# Side-chain changes in a nanobody against bacterial aspartate 1-decarboxylase

Target, aspartate 1-decarboxylase: MRWVLRSKIHRATVTEANLHYVGSITIDAALIERVGLWRGERVLVVSNATGVRLETYVIPGARDSGVVCMNGAAAHLIRTGEQIIVMGFELTDTPLEPRVILVDEQNKFVQDLNESNMPRQANEERGEPDQFGG

Starting nanobody (VHH): AVQLQASGGGFVQPGGSLRLSCAASGFTDDDFTMGWFRQAPGKEREFVSSINWTGGFTNYADSVKGRFTISRDNSKNTVYLQMNSLRAEDTATYYCAKSGYDDTYPGYGYWGQGTQVTVSS

The site spans target strands and loops around T15 to Y21, G61 to S65, T80 and Q106. In the starting design, binder T33 and S99 hydrogen-bond to the acidic target residue E16, while binder D31, N52 and N59 bond to the target backbone. Binder Y101 rests against target H20 and Y21, and the binder's framework residues F37 and F47 cover target A62, D64 and S65.

Every verdict on binding, like every structure, comes from a computed prediction of the interface, not from measurement. Numbering is sequential along each chain and follows no antibody scheme. Each step is compared with the baseline, the best design so far, and its changes are discarded unless they improve on it.

## Step 1: F57->H and S99->D

Together, F57->H and S99->D are predicted to be strongly deleterious. In the baseline, binder F57 in CDR2 lies against target T80 and G81, and binder S99 in CDR3 bonds to target E16. The variant has no reliable pose. An aspartate beside that glutamate plausibly causes repulsion, though the two changes are not separated.

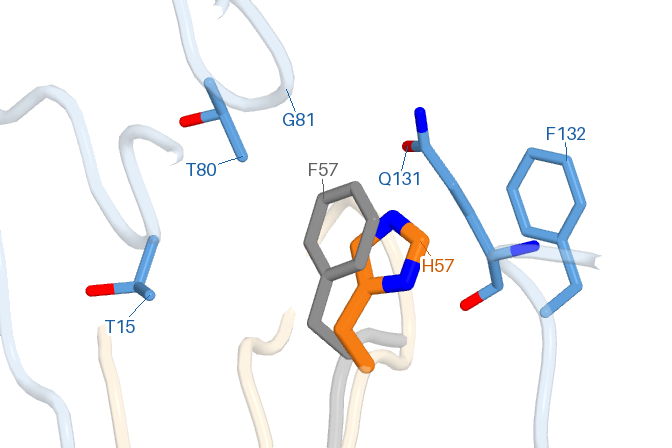
F57->H laid onto the baseline pose near target T15, T80 and G81, with the old side chain gray, the new one orange and target residues blue. Throughout, dashed lines are the polar contacts of just the one model drawn; the text goes by what most predictions agree on, which may be fewer bonds.

## Step 2: F57->I and P106->G

The prediction for F57->I with P106->G is strongly deleterious. The binder gives up the ring that covers target T80 and G81 and the CDR3 proline that meets target G61, and it cannot be placed with confidence. Glycine may loosen a loop that proline holds in shape.

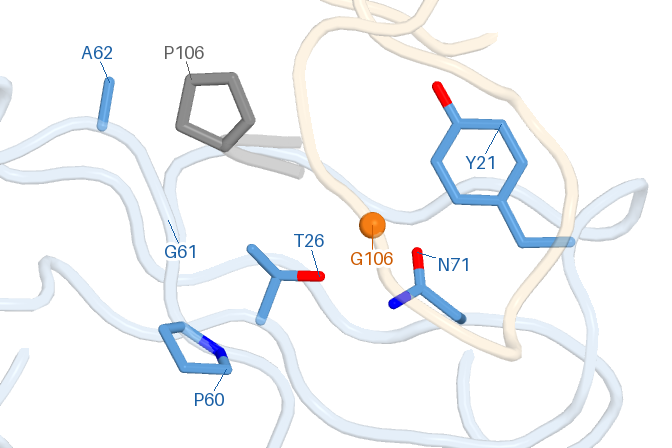
P106->G laid onto the baseline pose, with target Y21, G61, A62 and N71.

## Step 3: F57->P and P106->G

Pairing F57->P with P106->G is also predicted to be strongly deleterious. The same contacts with target T80, G81 and G61 are at stake, and no dependable pose emerges. Proline could distort the CDR2 backbone, although the shared glycine may account for both this result and the previous one.

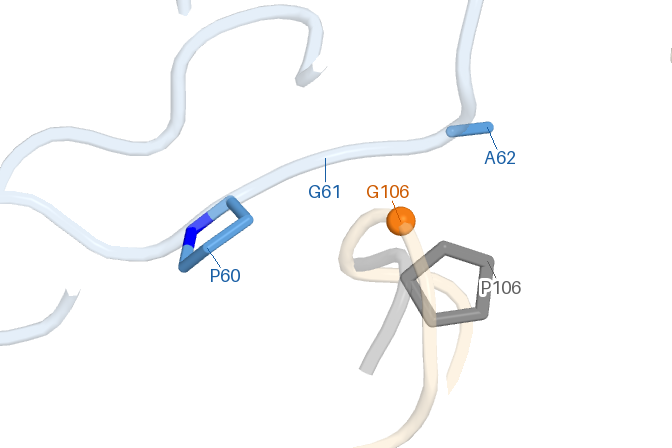
P106->G overlaid on the baseline pose beside target P60, G61 and A62.

## Step 4: T33->H and N59->W

T33->H and N59->W are predicted to be highly deleterious as a pair. Binder T33 in CDR1 bonds to target E16, and binder N59 in CDR2 bonds to target K108 and the backbone of target S65 and Q106. Bulky rings probably cannot reproduce these close polar contacts, but the variant's placement is too uncertain to show it.

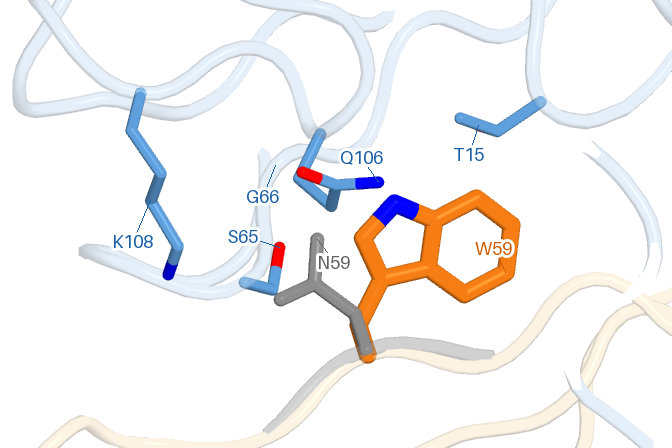
N59->W laid onto the baseline pose among target S65, Q106 and K108.

## Step 5: S99->D and Y101->G

A strongly deleterious effect is predicted for S99->D with Y101->G. These CDR3 changes put a negative charge where the binder meets target E16 and remove the ring that lies on target H20 and Y21. Either could explain why the variant finds no settled pose.

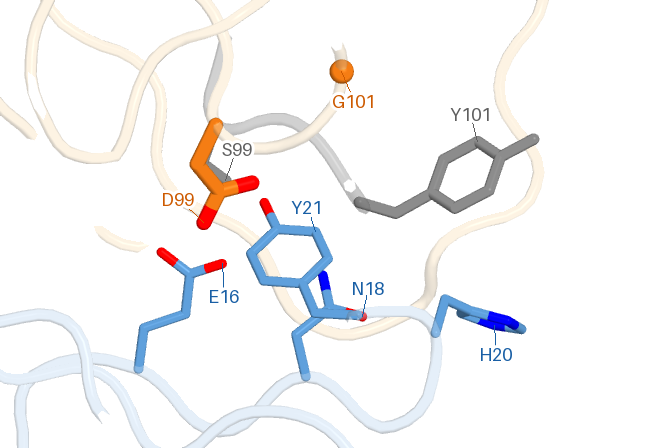
Y101->G and S99->D overlaid on the baseline pose, with target E16, N18, H20 and Y21.

## Step 6: F57->L and D103->S

F57->L with D103->S is predicted to be beneficial. Binder L57 only grazes target V14 and T15, where the phenylalanine sits against target T80 and G81. In CDR3, binder S103 brushes target Y21, whereas the aspartate has no steady partner. Such light contacts do not explain the gain, and neither change can be credited alone. Both enter the baseline.

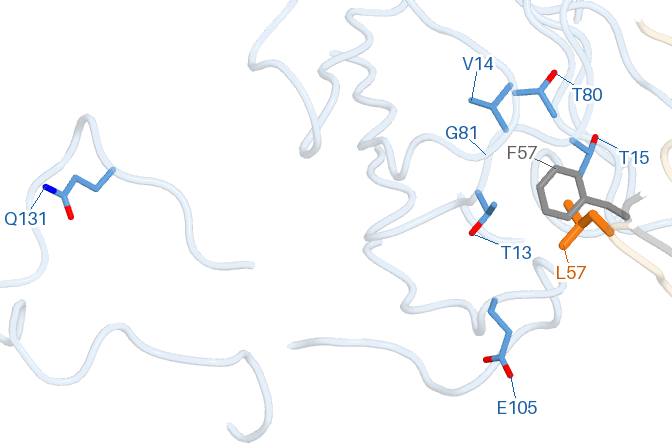
F57->L with target V14, T15, T80 and G81.

## Step 7: L57->P and S103->D

Against the new baseline, L57->P with S103->D is predicted to be strongly deleterious. The replaced residues lightly touch target V14, T15 and Y21, and the variant has no trustworthy pose. It differs from the starting design only by the proline, which suggests that CDR2 tolerates a constrained backbone poorly at this position.

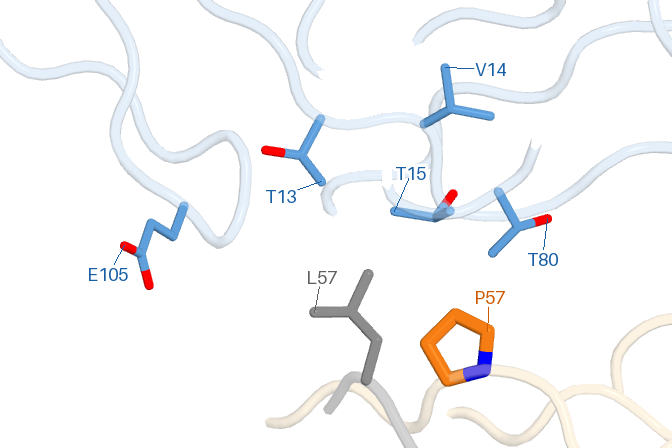
L57->P near target V14, T15 and T80.

## Step 8: D31->E

On its own, D31->E is predicted to be strongly deleterious. Binder D31 in CDR1 hydrogen-bonds to target T80 and the backbone of target A17. Glutamate keeps the charge and adds one methylene, yet the complex is no longer modelled with confidence. The extra reach may be awkward in this particular baseline.

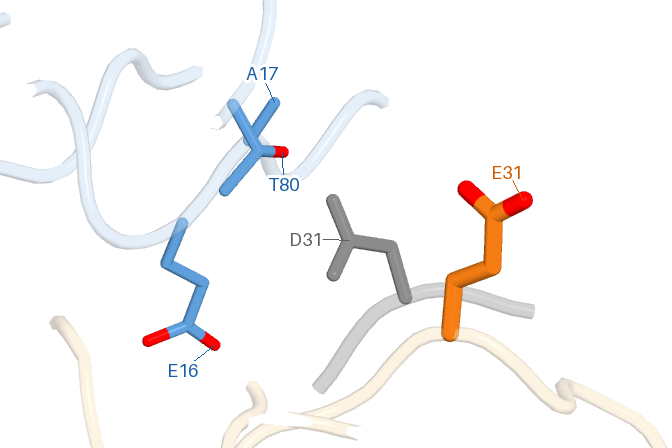
D31->E beside target E16, A17 and T80.

## Step 9: N59->L and S103->V

The combination of N59->L and S103->V is predicted to be highly deleterious. Leucine is close to asparagine in size, but its side chain cannot make the bonds from binder N59 to target S65, Q106 and K108. Valine replaces a serine that only skims target Y21. The lost hydrogen bonds are a plausible cause, with no reliable pose to confirm it.

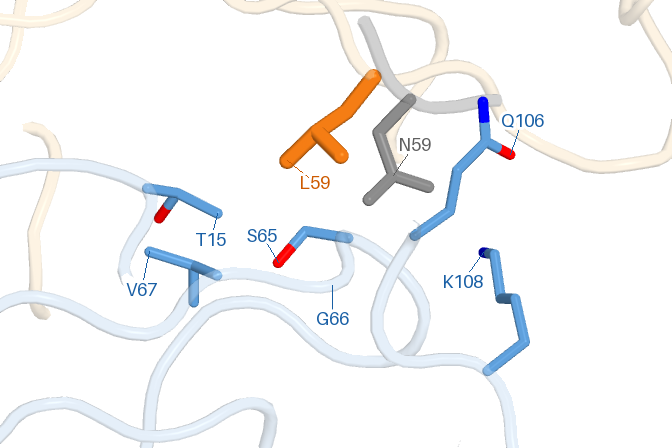
N59->L among target S65, G66, Q106 and K108.

## Step 10: S99->Y and P106->W

For S99->Y with P106->W, the predicted effect is strongly deleterious. In this baseline, binder S99 bonds to target E16 and binder P106 leans on target I59. Two large aromatic side chains may crowd or reshape CDR3, and the variant cannot be positioned with any certainty.

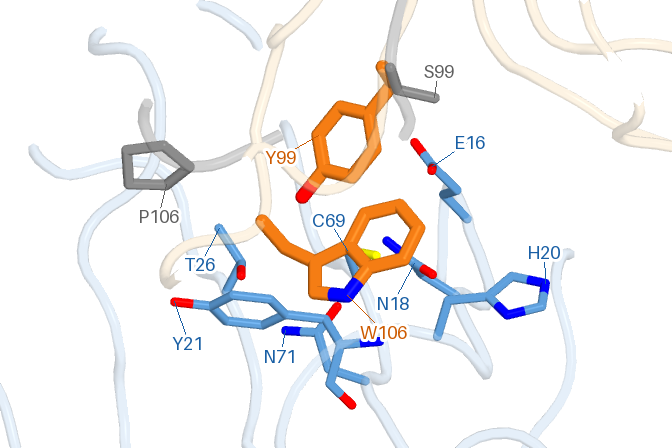
P106->W and S99->Y laid onto the baseline pose, with target E16, Y21, C69 and N71.

## Step 11: G55->K

G55->K is predicted to be strongly beneficial. Binder G55 in CDR2 has no lasting contact with the target, whereas the lysine lies against target T80. No salt bridge appears, so the gain probably comes from the long aliphatic part of the side chain covering the threonine. Binder K55 is carried into the baseline.

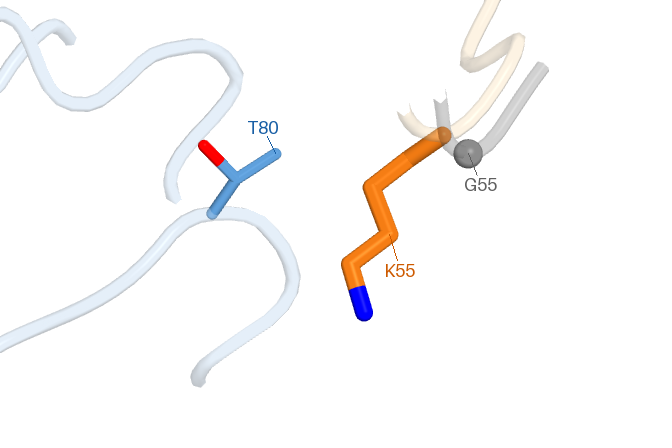
G55->K next to target T80.

## Step 12: Y101->D

The single change Y101->D is predicted to be deleterious. Binder Y101 rests on target H20 and Y21, while the aspartate only just reaches the latter. Binder P106 gains a contact with target Y21, apparently too little to compensate. A short, charged side chain seems a poor match for these two aromatic rings.

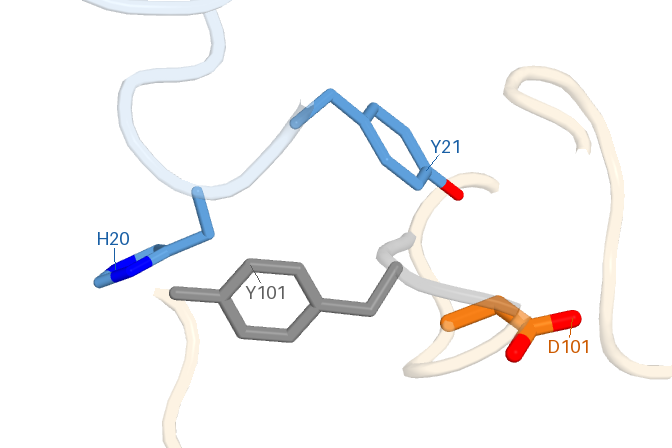
Y101->D with target H20 and Y21.

## Step 13: L57->I and N59->H

Made together, L57->I and N59->H are predicted to be strongly deleterious. Binder I57 keeps faint contacts with target V14, T80 and G81 but loses target T15. Binder N59, which in this baseline simply lies against target S65, gives way to a histidine that meets target T15, S65, G66 and Q106 and bonds to the backbone of the last.

New hydrogen bonds also join binder D29 and D31 to target N18, and the backbone of binder T33 to target E16. These added contacts do not explain the result, and they show that a busier interface need not be predicted to bind better.

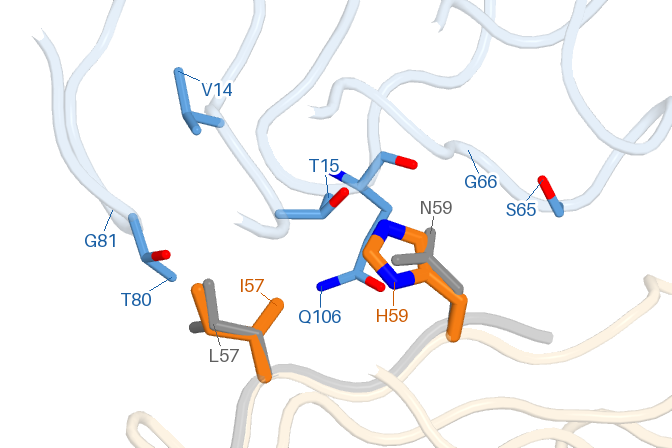
N59->H and L57->I among target V14, T15, S65, T80 and Q106.

## Step 14: S99->N

A strongly deleterious outcome is predicted for S99->N. The hydroxyl of binder S99 bonds to target E16, and with asparagine no convincing pose remains. An amide can also donate a hydrogen bond, so its geometry may be what suits this carboxylate poorly.

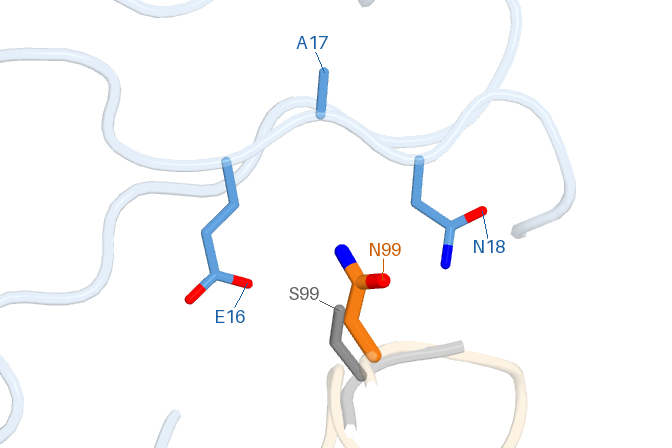
S99->N beside target E16, A17 and N18.

## Step 15: N52->S and Y101->P

N52->S with Y101->P is predicted to be highly deleterious. Binder N52 in CDR2 bonds to the backbone of target T15, whereas the shorter serine merely brushes target T15 and T80. Binder P101 retains contact with target Y21 but loses target H20. Both losses may contribute, despite a bond gained between binder N59 and the backbone of target Q106.

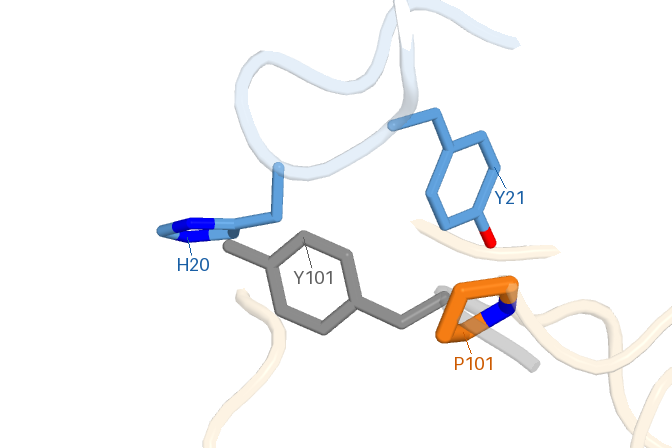
Y101->P with target H20 and Y21.

## Step 16: D31->S and G100->Q

The pair D31->S and G100->Q is predicted to be strongly deleterious. Serine may be too short to link target A17 and T80 as binder D31 does. Glutamine adds bulk in CDR3 where binder G100 passes close to target N18 and Y21. The pose is uncertain, and the two effects cannot be told apart.

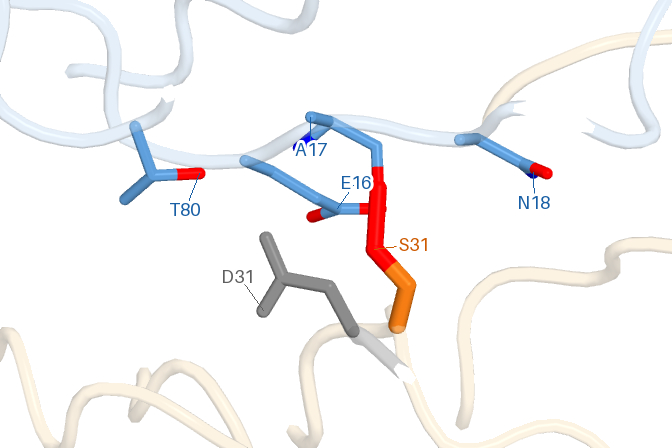
D31->S near target A17, N18 and T80.

## Step 17: N52->F and Y101->I

Combining N52->F with Y101->I is predicted to be strongly deleterious. Phenylalanine cannot form the side-chain bond from binder N52 to the backbone of target T15, and isoleucine offers no flat ring to target H20 and Y21. Either mismatch might be why the binder has no clear placement.

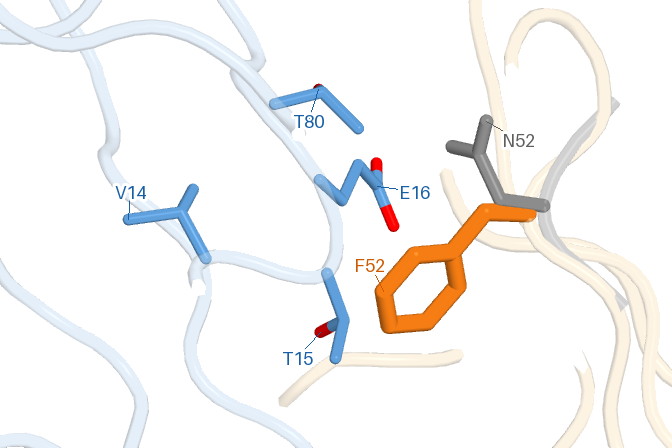
N52->F laid onto the baseline pose, with target V14, T15, E16 and T80.

## Step 18: D31->E and S99->R

D31->E with S99->R is predicted to be beneficial. Binder R99 replaces the serine's hydrogen bond to target E16 with a salt bridge and also lies against target C69. Binder E31 keeps the aspartate's bonds to target A17 and T80, and adds packing against target E16 and a bond from its own backbone to target N18.

D31->E alone is predicted to be strongly deleterious in step 8, so its effect appears to depend on context. The arginine may offset or accommodate it, but binder K55 is now present too, and S99->R is never tested alone. Both changes are kept.

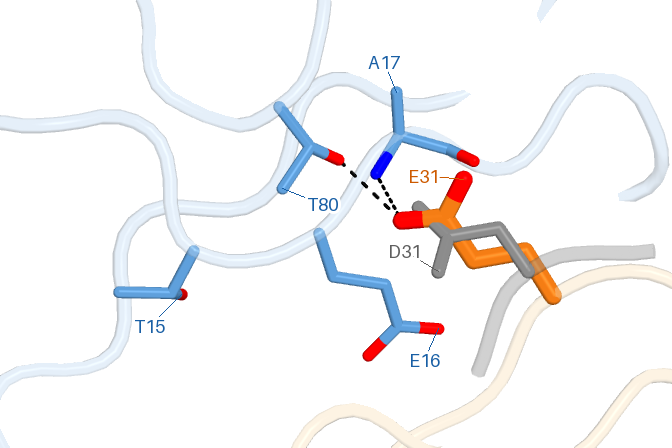
D31->E with target T15, E16, A17 and T80.

## The design with D31->E, G55->K, F57->L, S99->R and D103->S

The best design overall is that of step 18: AVQLQASGGGFVQPGGSLRLSCAASGFTDDEFTMGWFRQAPGKEREFVSSINWTKGLTNYADSVKGRFTISRDNSKNTVYLQMNSLRAEDTATYYCAKRGYDSTYPGYGYWGQGTQVTVSS

It is predicted to bind far better than the starting design, and its interface is modelled with confidence.

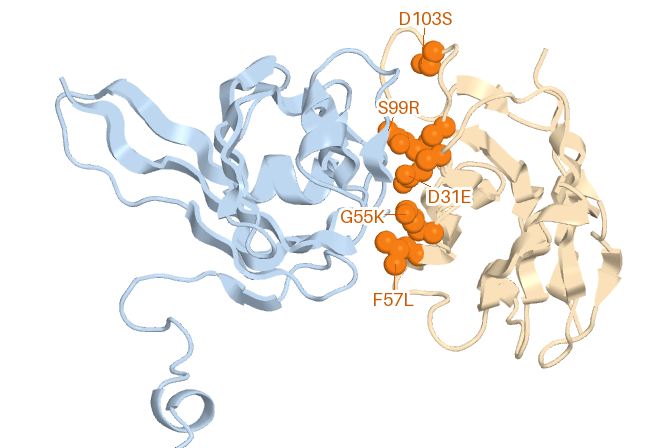
The whole final complex, with the target pale blue, the binder pale orange and the side chains that differ from the start as orange spheres.

## What the predictions favor

The predictions favor a polar core around target T15 to N18. Target E16 is met by binder T33 and a long, positively charged R99. An acidic side chain at binder position 31 links target A17 and T80, with glutamate favored only alongside binder R99 and K55. The amide of binder N52 holds the backbone of target T15.

Around this core, the models favor packing. Binder K55 and L57 place aliphatic chains on target T80, and the lysine is the clearest gain from a single change. An aromatic residue at binder position 101 suits target H20, while binder G100 bonds through its backbone to target Y21 and binder P106 rests on target Y21 and N71. Binder F37, F47 and N59 cover the target loop from A62 to S65, and binder T58, Y60 and K65 add hydrogen bonds to target Q106 and K108.

The changes disfavored in isolation are asparagine at binder position 99, aspartate at 101, and glutamate at 31 without its later partners. Paired changes argue less directly against an acid or aromatic ring at binder position 99, proline at 57, and replacing binder T33, N52, N59, G100 or P106.